Q: What are the target and the starting design?

A: The target is a GNAT family N-acetyltransferase from Bacillales: MNQLDDLYEPNWENTANKLMEYHVEALFVHDQHSRLLTINENLGPTVPAPAFFLGRTIDGKAVCRFRYDVADKTATRLQELSLEEPSISEFPAKPKYFAEYMALLHGQQYTMGPCYFVPRKVTPSLQVKSLTRENAANWLPHDFEWLIRELDVSQPCVALVHQNRAVSICRSVRITNFAHEAGIETLKEYRGNGFAPAVVAAWAIAVRKLGCLPLYSTLAENHSSQSVASKLGLAYYGSNFTIA

The binder is a nanobody: EVQLVESGGGLVQPGGSLRLSCAASGRTDTIERMAWFRQAPGQEREFVAGISWSIDMPLYADSVRGRFTNSRDNSKNTLYLQMNSLRAEDTAVYYCAAALRRTVPRGNILLNMDYWGQGTLVTVSS

Predicted structure:
Amino acid sequence: MNQLDDLYEPNWENTANKLMEYHVEALFVHDQHSRLLTINENLGPTVPAPAFFLGRTIDGKAVCRFRYDVADKTATRLQELSLEEPSISEFPAKPKYFAEYMALLHGQQYTMGPCYFVPRKVTPSLQVKSLTRENAANWLPHDFEWLIRELDVSQPCVALVHQNRAVSICRSVRITNFAHEAGIETLKEYRGNGFAPAVVAAWAIAVRKLGCLPLYSTLAENHSSQSVASKLGLAYYGSNFTIA
Amino acid sequence: EVQLVESGGGLVQPGGSLRLSCAASGRTDTIERMAWFRQAPGQEREFVAGISWSIDMPLYADSVRGRFTNSRDNSKNTLYLQMNSLRAEDTAVYYCAAALRRTVPRGNILLNMDYWGQGTLVTVSS
């Protein structure tokens, strides 16, 4: 009867900080001292990491990271403030010490957004197809030709094929030994048809078969991606926040 | 320069238990994750259970959750797999694997493991 006996799905509130650790490790390359170097891109040019990452979680335990060039004194002060951040239950509140973080780093730009885990109970509502280098030319429309270059390194990659064309894809865009972050693309004219939720669900199943956690994060202003999370009943575990 | 040696495989009846061990030696300070995989005859190798050294959060394949427990002994650099309520479908060669810490992006690496042991056979049969 009950298929929900998943030790860390019913108890993700008790593991939210560990999920946030997996999240930041997936987003960014770290040096041996756990300082941020670059964004963890599968392919393409090196992109600098933000100066500061703050992950606030539903269990009240914050996760911090600092770029390699942030002075130790500043990092210590940022860390001290982060320990005073309250637990969060809703997205997207700015951090309590937002102004202080910005001032300490002389920051001009920030990002923030909700972080979700795809629970085991989430299954695709539609049939999808795994995309590989061998079969992608059969399905990919011109709009997704860029994906051919990435297929060997952005796996798992799944697509919803509609009228012999891939109209929605989900593939791994941040990859570690523990977790993958979802990257979703849906052709504009096919948005709102339940295709994105289907490819996310199927992608998550494939990620778990590799022994990795399927993570899903987006920006506060990306309402389409948040709608996908809501439709799938994804498990919210925290909010990330970065200062460039 | 990491060596992995599995032990503890054998023949067991359905419903029985076994405990597998994987001893790691060599440059073990560079290990970030250890995991168990298995391969049944005619099947592809599949993930069974894994644990991160730094985050200490065990992960399990759906087929073994609630029956298998992954644990470690830091003092001996040893990974354990306690297998309970064994079923015929658990029959396979079980492999220990280790992944090193990375400081350079590499994208999707097949199975995400850098080192593999030789395997230990588990047979579940009446």
């Amino acid at each position: 009867m009950n298929q929900l006996d998943d030790l860390y799905e019913p108890n993700w509130e008790n593991t939210a900080n560990k999920l946030m650790e997996y999240h930041v490790e997936a987003l960014f390359v770290h040096d041996q001292h756990s300082r941020l170097l670059t964004i963890n891109e599968n392919l393409g040019p090196t992109v600098p990491a933000p100066a500061f990452f703050l992950g606030r979680t539903i269990d009240g335990k914050a996760v911090c990271r600092f770029r390699y060039d942030v002075a130790d004194k500043t990092a210590t002060r940022l860390q001290e403030l982060s320990l005073e951040e309250p637990s969060i239950s809703e997205f997207p509140a700015k951090p309590k010490y937002f102004a202080e973080y910005m001032a300490l780093l002389h920051g001009q730009q920030y990002t923030m957004g909700p972080c979700y885990f795809v629970p085991r109970k989430v299954t695709p509502s539609l049939q999808v197809k795994s995309l590989t280098r061998e079969n992608a030319a059969n399905w990919l429309p011109h709009d997704f030709e860029w994906l051919i270059r990435e297929l060997d390194v952005s796996q798992p990659c799944v697509a919803l094929v509609h009228q012999n064309r891939a109209v929605s894809i989900c593939r791994s865009v941040r990859i570690t030994n523990f977790a993958h972050e979802a990257g979703i693309e849906t052709l504009k004219e096919y948005r709102g048809n339940g295709f994105a939720p289907a490819v996310v669900a199927a992608w998550a199943i494939a990620v778990r078969k590799l022994g990795c956690l399927p993570l899903y994060s987006t920006l506060a202003e990306n309402h389409s991606s948040q709608s996908v999370a809501s439709k799938l009943g994804l498990a919210y575990y925290g909010s990330n926040f970065t200062i460039a | 320069e990491v060596q992995l040696v599995e032990s503890g495989g054998g023949l067991v009846q359905p419903g029985g238990s076994l405990r597998l061990s994987c001893a790691a030696s060599g440059r073990t300070d560079t290990i970030e994750r250890m995991a168990w995989f298995r391969q049944a005859p005619g099947q592809e190798r599949e993930f069974v259970a894994g644990i991160s050294w730094s985050i200490d959060m065990p992960l399990y394949a759906d087929s073994v959750r609630g029956r298998f427990t992954n644990s470690r002994d830091n003092s001996k650099n040893t990974l354990y797999l306690q297998m309970n309520s064994l079923r015929a479908e658990d029959t396979a060669v079980y492999y220990c694997a280790a992944a090193l810490r990375r400081t350079v992006p590499r994208g999707n690496i097949l199975l995400n493991m850098d080192y593999w042991g030789q395997g230990t056979l588990v047979t579940v049969s009446s």

Numbering is sequential along each chain, with no antibody scheme. All structures and outcomes here are computational predictions, with effects on binding taken from a computed interface score rather than measured by experiment.

Q: How does the nanobody sit?

A: Its CDR2 residues I55 and M57 lie against the target helix bearing K18 and Y22. In CDR1, R33 hydrogen-bonds to the backbone of target loop residues N177 and G211. Framework F47 rests on the target's L210, and D62 forms a salt bridge with the target's R120. CDR3 reaches target V29, V153 and N177.

Q: What does N108->T do in CDR3?

A: It ranks level with the start and is not kept. N108 packs against target V153, Q155 and I175. The smaller threonine retains only V153 but hydrogen-bonds to its backbone, apparently an even trade.

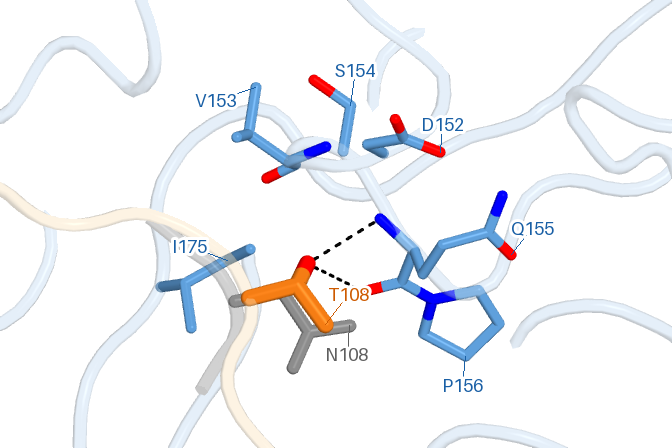
N108->T near target V153, Q155 and I175, with the old side chain gray, the new one orange and target residues blue. Throughout, dashed lines are the polar contacts of just the one model drawn; the discussion ignores those that don't recur across predictions.

Q: And G107->R next door?

A: Predicted affinity is essentially unchanged, so the start stays. Glycine grazes target N42, V153 and I175, while arginine makes a hydrogen bond to the N42 backbone. Such a bond may merely replace one to water.

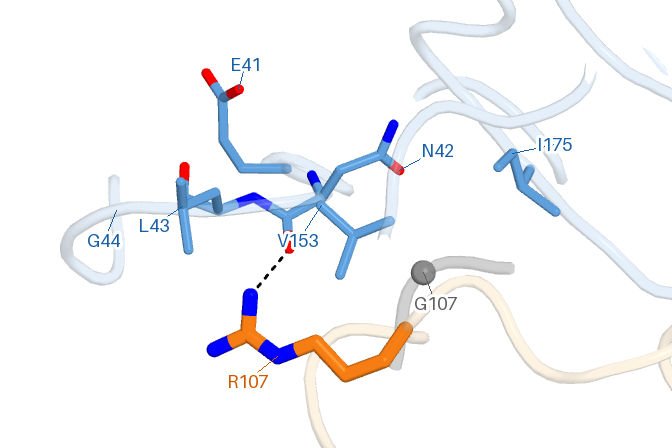
G107->R near target N42, V153 and I175.

Q: What about L100->Y, also in CDR3?

A: That brings a large predicted loss. Leucine only brushes target N177, and with tyrosine the complex cannot be modelled reliably. The ring might disturb the loop's shape, but the contacts do not explain it.

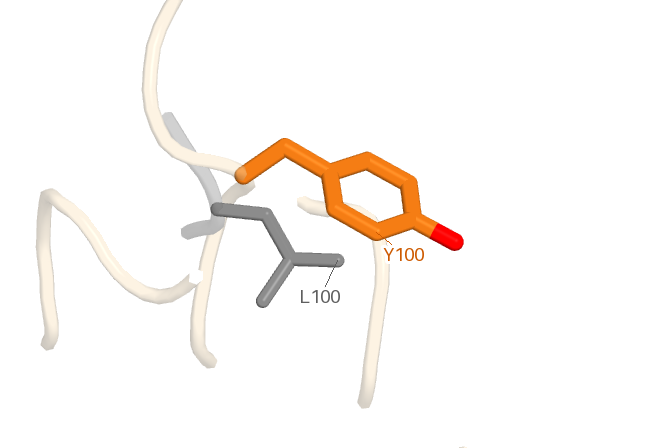
L100->Y, with no target residue near enough to draw.

Q: How does CDR3 take R102->N + V104->Y + N108->E?

A: The variant underperforms in silico. N102 loses arginine's light touch on target H30 and N177, Y104 skims V29 as valine does, and E108 gives up the packing on V153, Q155 and I175. The binder shifts, and its P105 leaves target V29. No single mutation can be blamed.

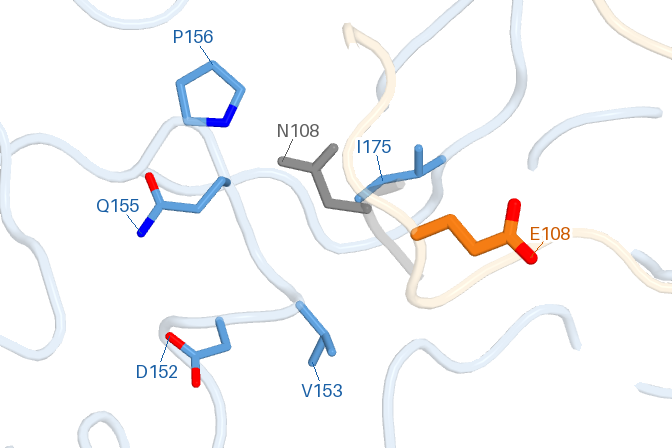
N108->E near target D152, V153, Q155 and I175.

Q: What happens with S54->K in CDR2?

A: It is expected to enhance affinity and becomes the best design so far. Serine has no lasting contact, whereas lysine's long, positive side chain forms a salt bridge with E25 on the target helix. That pairing probably outweighs a nearby like charge and the loss of binder N108's packing on target V153.

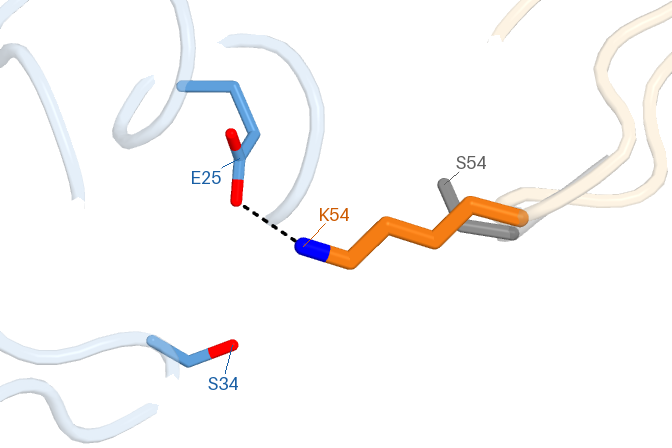
S54->K near target E25 and S34.

Q: With K54 in place, what does T103->V do?

A: It ranks lower. Threonine in this CDR3 position grazes target V29, and valine, similar in shape but without the hydroxyl, adds only faint contact with H30 and L37. The binder moves, with M57 gaining target L19 and S52 losing F178. That rearrangement may be the cost.

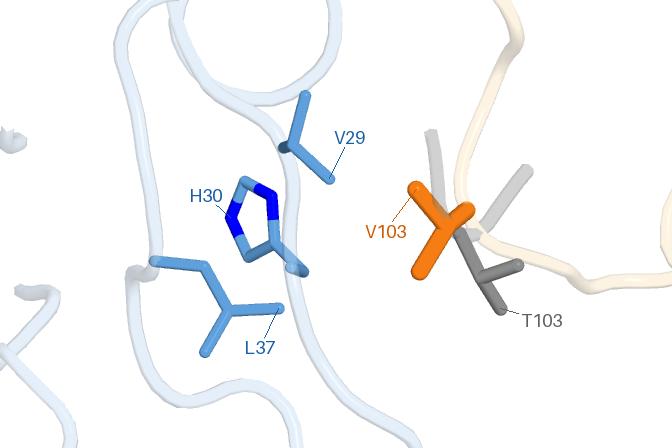
T103->V near target V29, H30 and L37.

Q: And R33->N + I55->L + L111->M?

A: This is far inferior by the score, with no dependable binding mode. Beforehand, R33 bonds to the target backbone at N177 and G211, I55 packs on K18, E21 and Y22, and CDR3's L111 hardly meets L210. Asparagine may be too short, or leucine wrongly branched, but the effects cannot be separated.

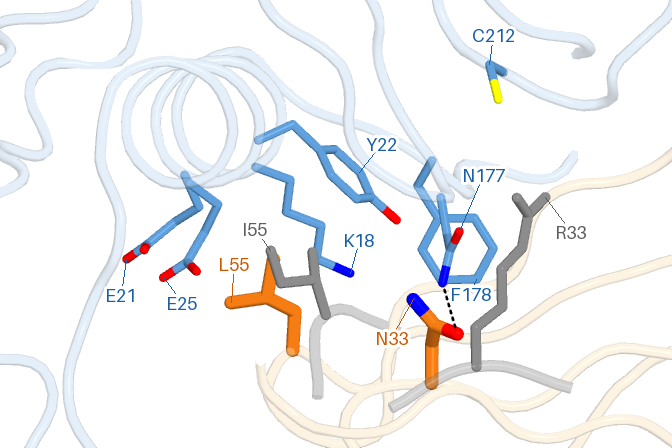
R33->N + I55->L near target K18, E21, Y22 and N177.

Q: What of R33->K + W53->L + D56->E?

A: Together they give a predicted gain, and all are carried forward. Lysine keeps arginine's bonds to the target backbone and its packing on N177 and F178. In CDR2, neither residue at 53 holds a contact, and E56 only skims target K18, where D56 has a backbone hydrogen bond. These contacts leave the gain unexplained.

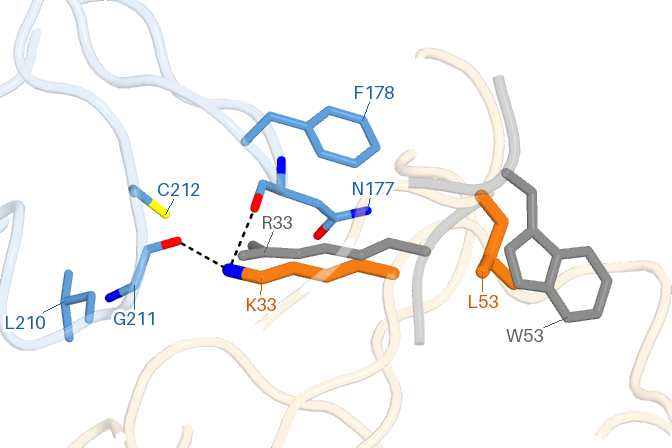
R33->K + W53->L near target N177, F178 and G211.

Q: How does E32->A + I55->L + R106->D compare with that design?

A: It ranks far lower, and its placement on the target is uncertain. Alanine cannot make the hydrogen bond from CDR1's E32 to target N177, and offers less to pack on F178. I55 is again replaced against the helix, while CDR3's R106 has no stable contact to lose. Both variants containing L55 fare badly, which makes it a suspect without isolating it.

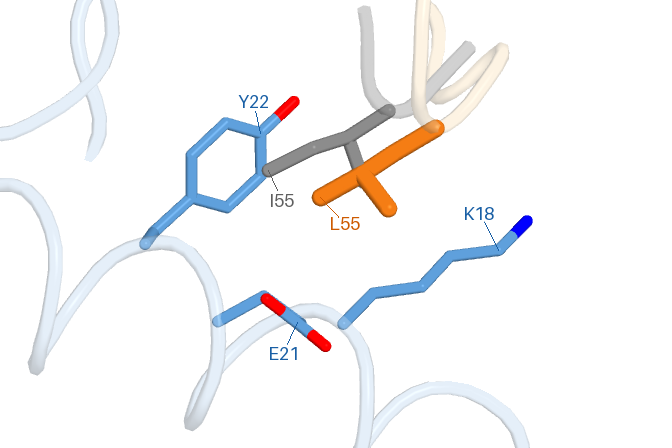
I55->L near target K18, E21 and Y22.

Q: What comes of P58->I + R102->L + R106->Q?

A: Affinity is expected to fall sharply. CDR2's P58 packs on target W12, but isoleucine only brushes W12 and E9. L102 loses the packing R102 now has on target N177, and position 106 stays out of contact. The binder shifts, bringing its M57 and L59 onto target F178 in place of E32. Proline's rigidity may matter, though it is not changed alone.

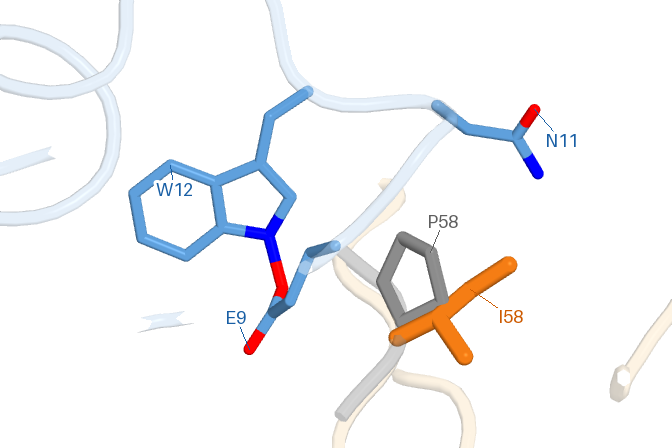
P58->I near target E9, N11 and W12.

Q: And P105->R in CDR3?

A: The score hardly moves, so proline stays. Its packing, now on target N42, gives way to a hydrogen bond with N177, while binder M57 loses target L213. The changes seem to cancel.

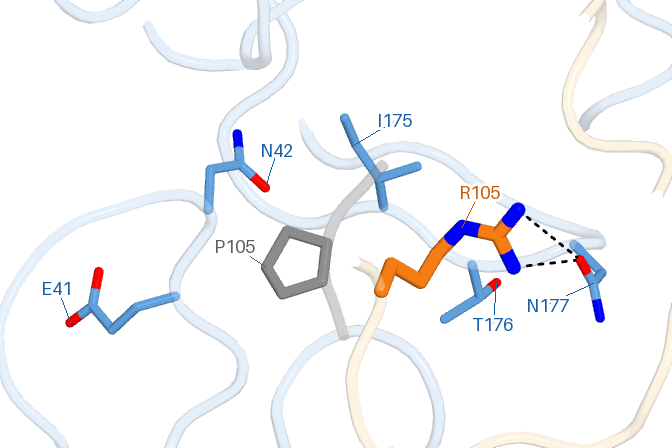
P105->R near target N42 and N177.

Q: What about K33->R + K54->I + M57->Y?

A: The variant underperforms badly in silico. R33 keeps lysine's contacts, but uncharged I54 loses the salt bridge to target E25. Flexible M57 fits among target W12, K18, Y22 and L213, whereas the stiffer tyrosine keeps K18 and Y22 and trades the others for T15. As the binder shifts, P58 leaves target W12 and L100 loses a backbone bond to N177. The CDR2 mutations are the likelier causes.

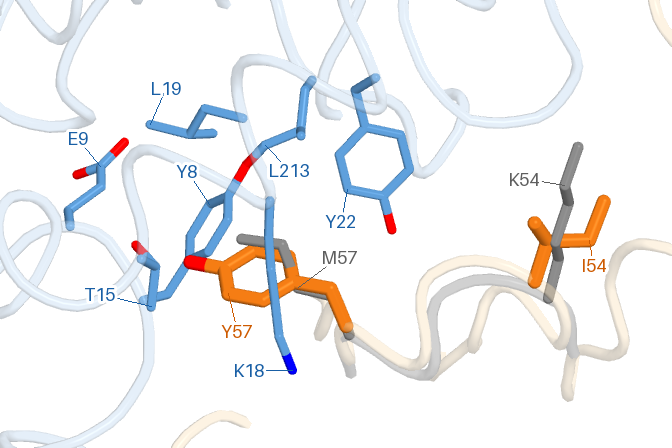
M57->Y + K54->I near target T15, K18, Y22 and L213.

Q: What does S52->G do in CDR2?

A: It outperforms the best design so far in silico and takes its place. Serine packs on target Y22 and F178, which glycine scarcely touches, and binder P105 loses target N42. Fewer contacts do not explain a gain, but glycine may relieve crowding or let the loop settle better.

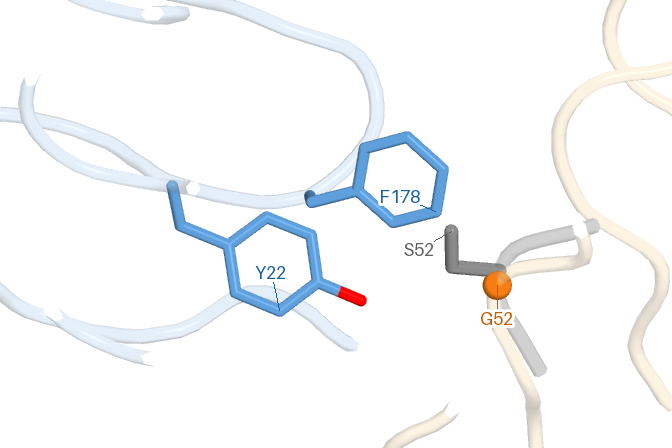
S52->G near target Y22 and F178.

Q: And K33->R alone on that background?

A: It makes no appreciable predicted difference, and lysine stays. Both residues bond to the backbone of target N177 and G211 and pack on N177 and F178. Either long, positive donor seems to suit, suggesting that the earlier gain with R33->K owes more to its companion mutations.

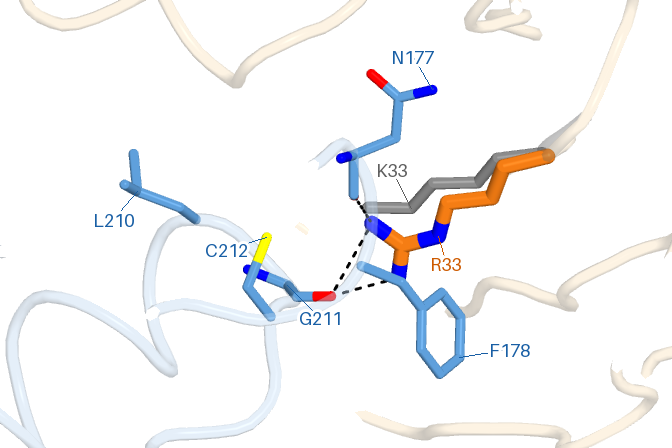
K33->R near target N177, F178 and G211.

Q: How does I55->M + E56->V + L110->V fare?

A: It gives a predicted loss. Methionine keeps target Y22 but drops isoleucine's packing on K18 and E21 and its backbone bond to Y22. V56 lacks the backbone bond to K18 that E56 makes in this design, and CDR3 position 110 has no lasting contact either way. Binder F47 gains target K209, while L59 loses L213. A looser fit on the helix is a plausible cause.

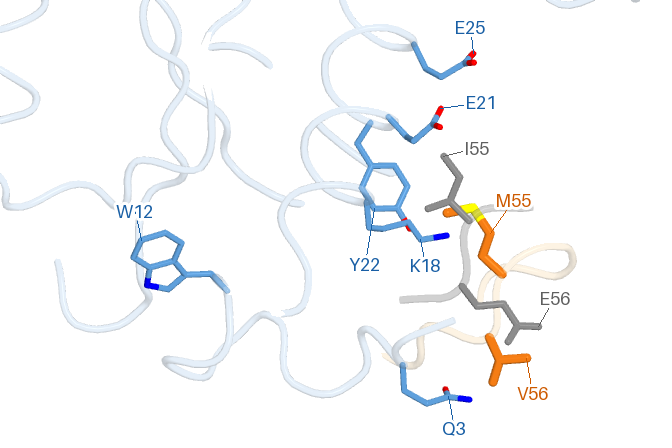
I55->M + E56->V near target K18, E21 and Y22.

Q: Which design is best overall?

A: The one carrying R33->K + S52->G + W53->L + S54->K + D56->E. It ranks far higher than the start, and its interface is modelled with confidence: EVQLVESGGGLVQPGGSLRLSCAASGRTDTIEKMAWFRQAPGQEREFVAGIGLKIEMPLYADSVRGRFTNSRDNSKNTLYLQMNSLRAEDTAVYYCAAALRRTVPRGNILLNMDYWGQGTLVTVSS

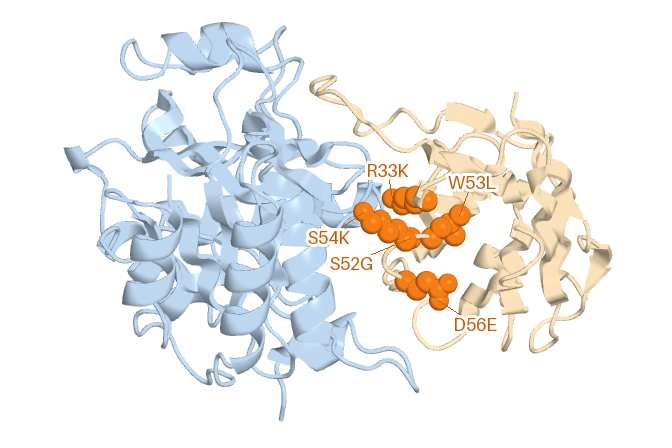
The final complex, with the target pale blue, the binder pale orange and side chains that differ from the start as orange spheres.

Q: What does this target want from a binder?

A: The predictions favor a close CDR2 fit along the target helix, with positive K54 facing E25 and glycine at 52 beside Y22 and F178. Each of those mutations gives a predicted gain alone. The predictions also favor keeping hydrophobic I55, M57 and P58 against the target's W12, K18 and Y22, though that evidence comes from combined mutations.

At target N177 and G211, the models favor lysine or arginine at binder position 33, with E32 bonding to N177. The framework supplies hydrophobic F47 against target L210 and acidic D62 against R120. The single swaps at CDR3 positions 105, 107 and 108 add hydrogen bonds without a predicted benefit. The predictions argue against tyrosine at 100, valine at 103, and combinations that strip CDR2 of its packing or its salt bridge.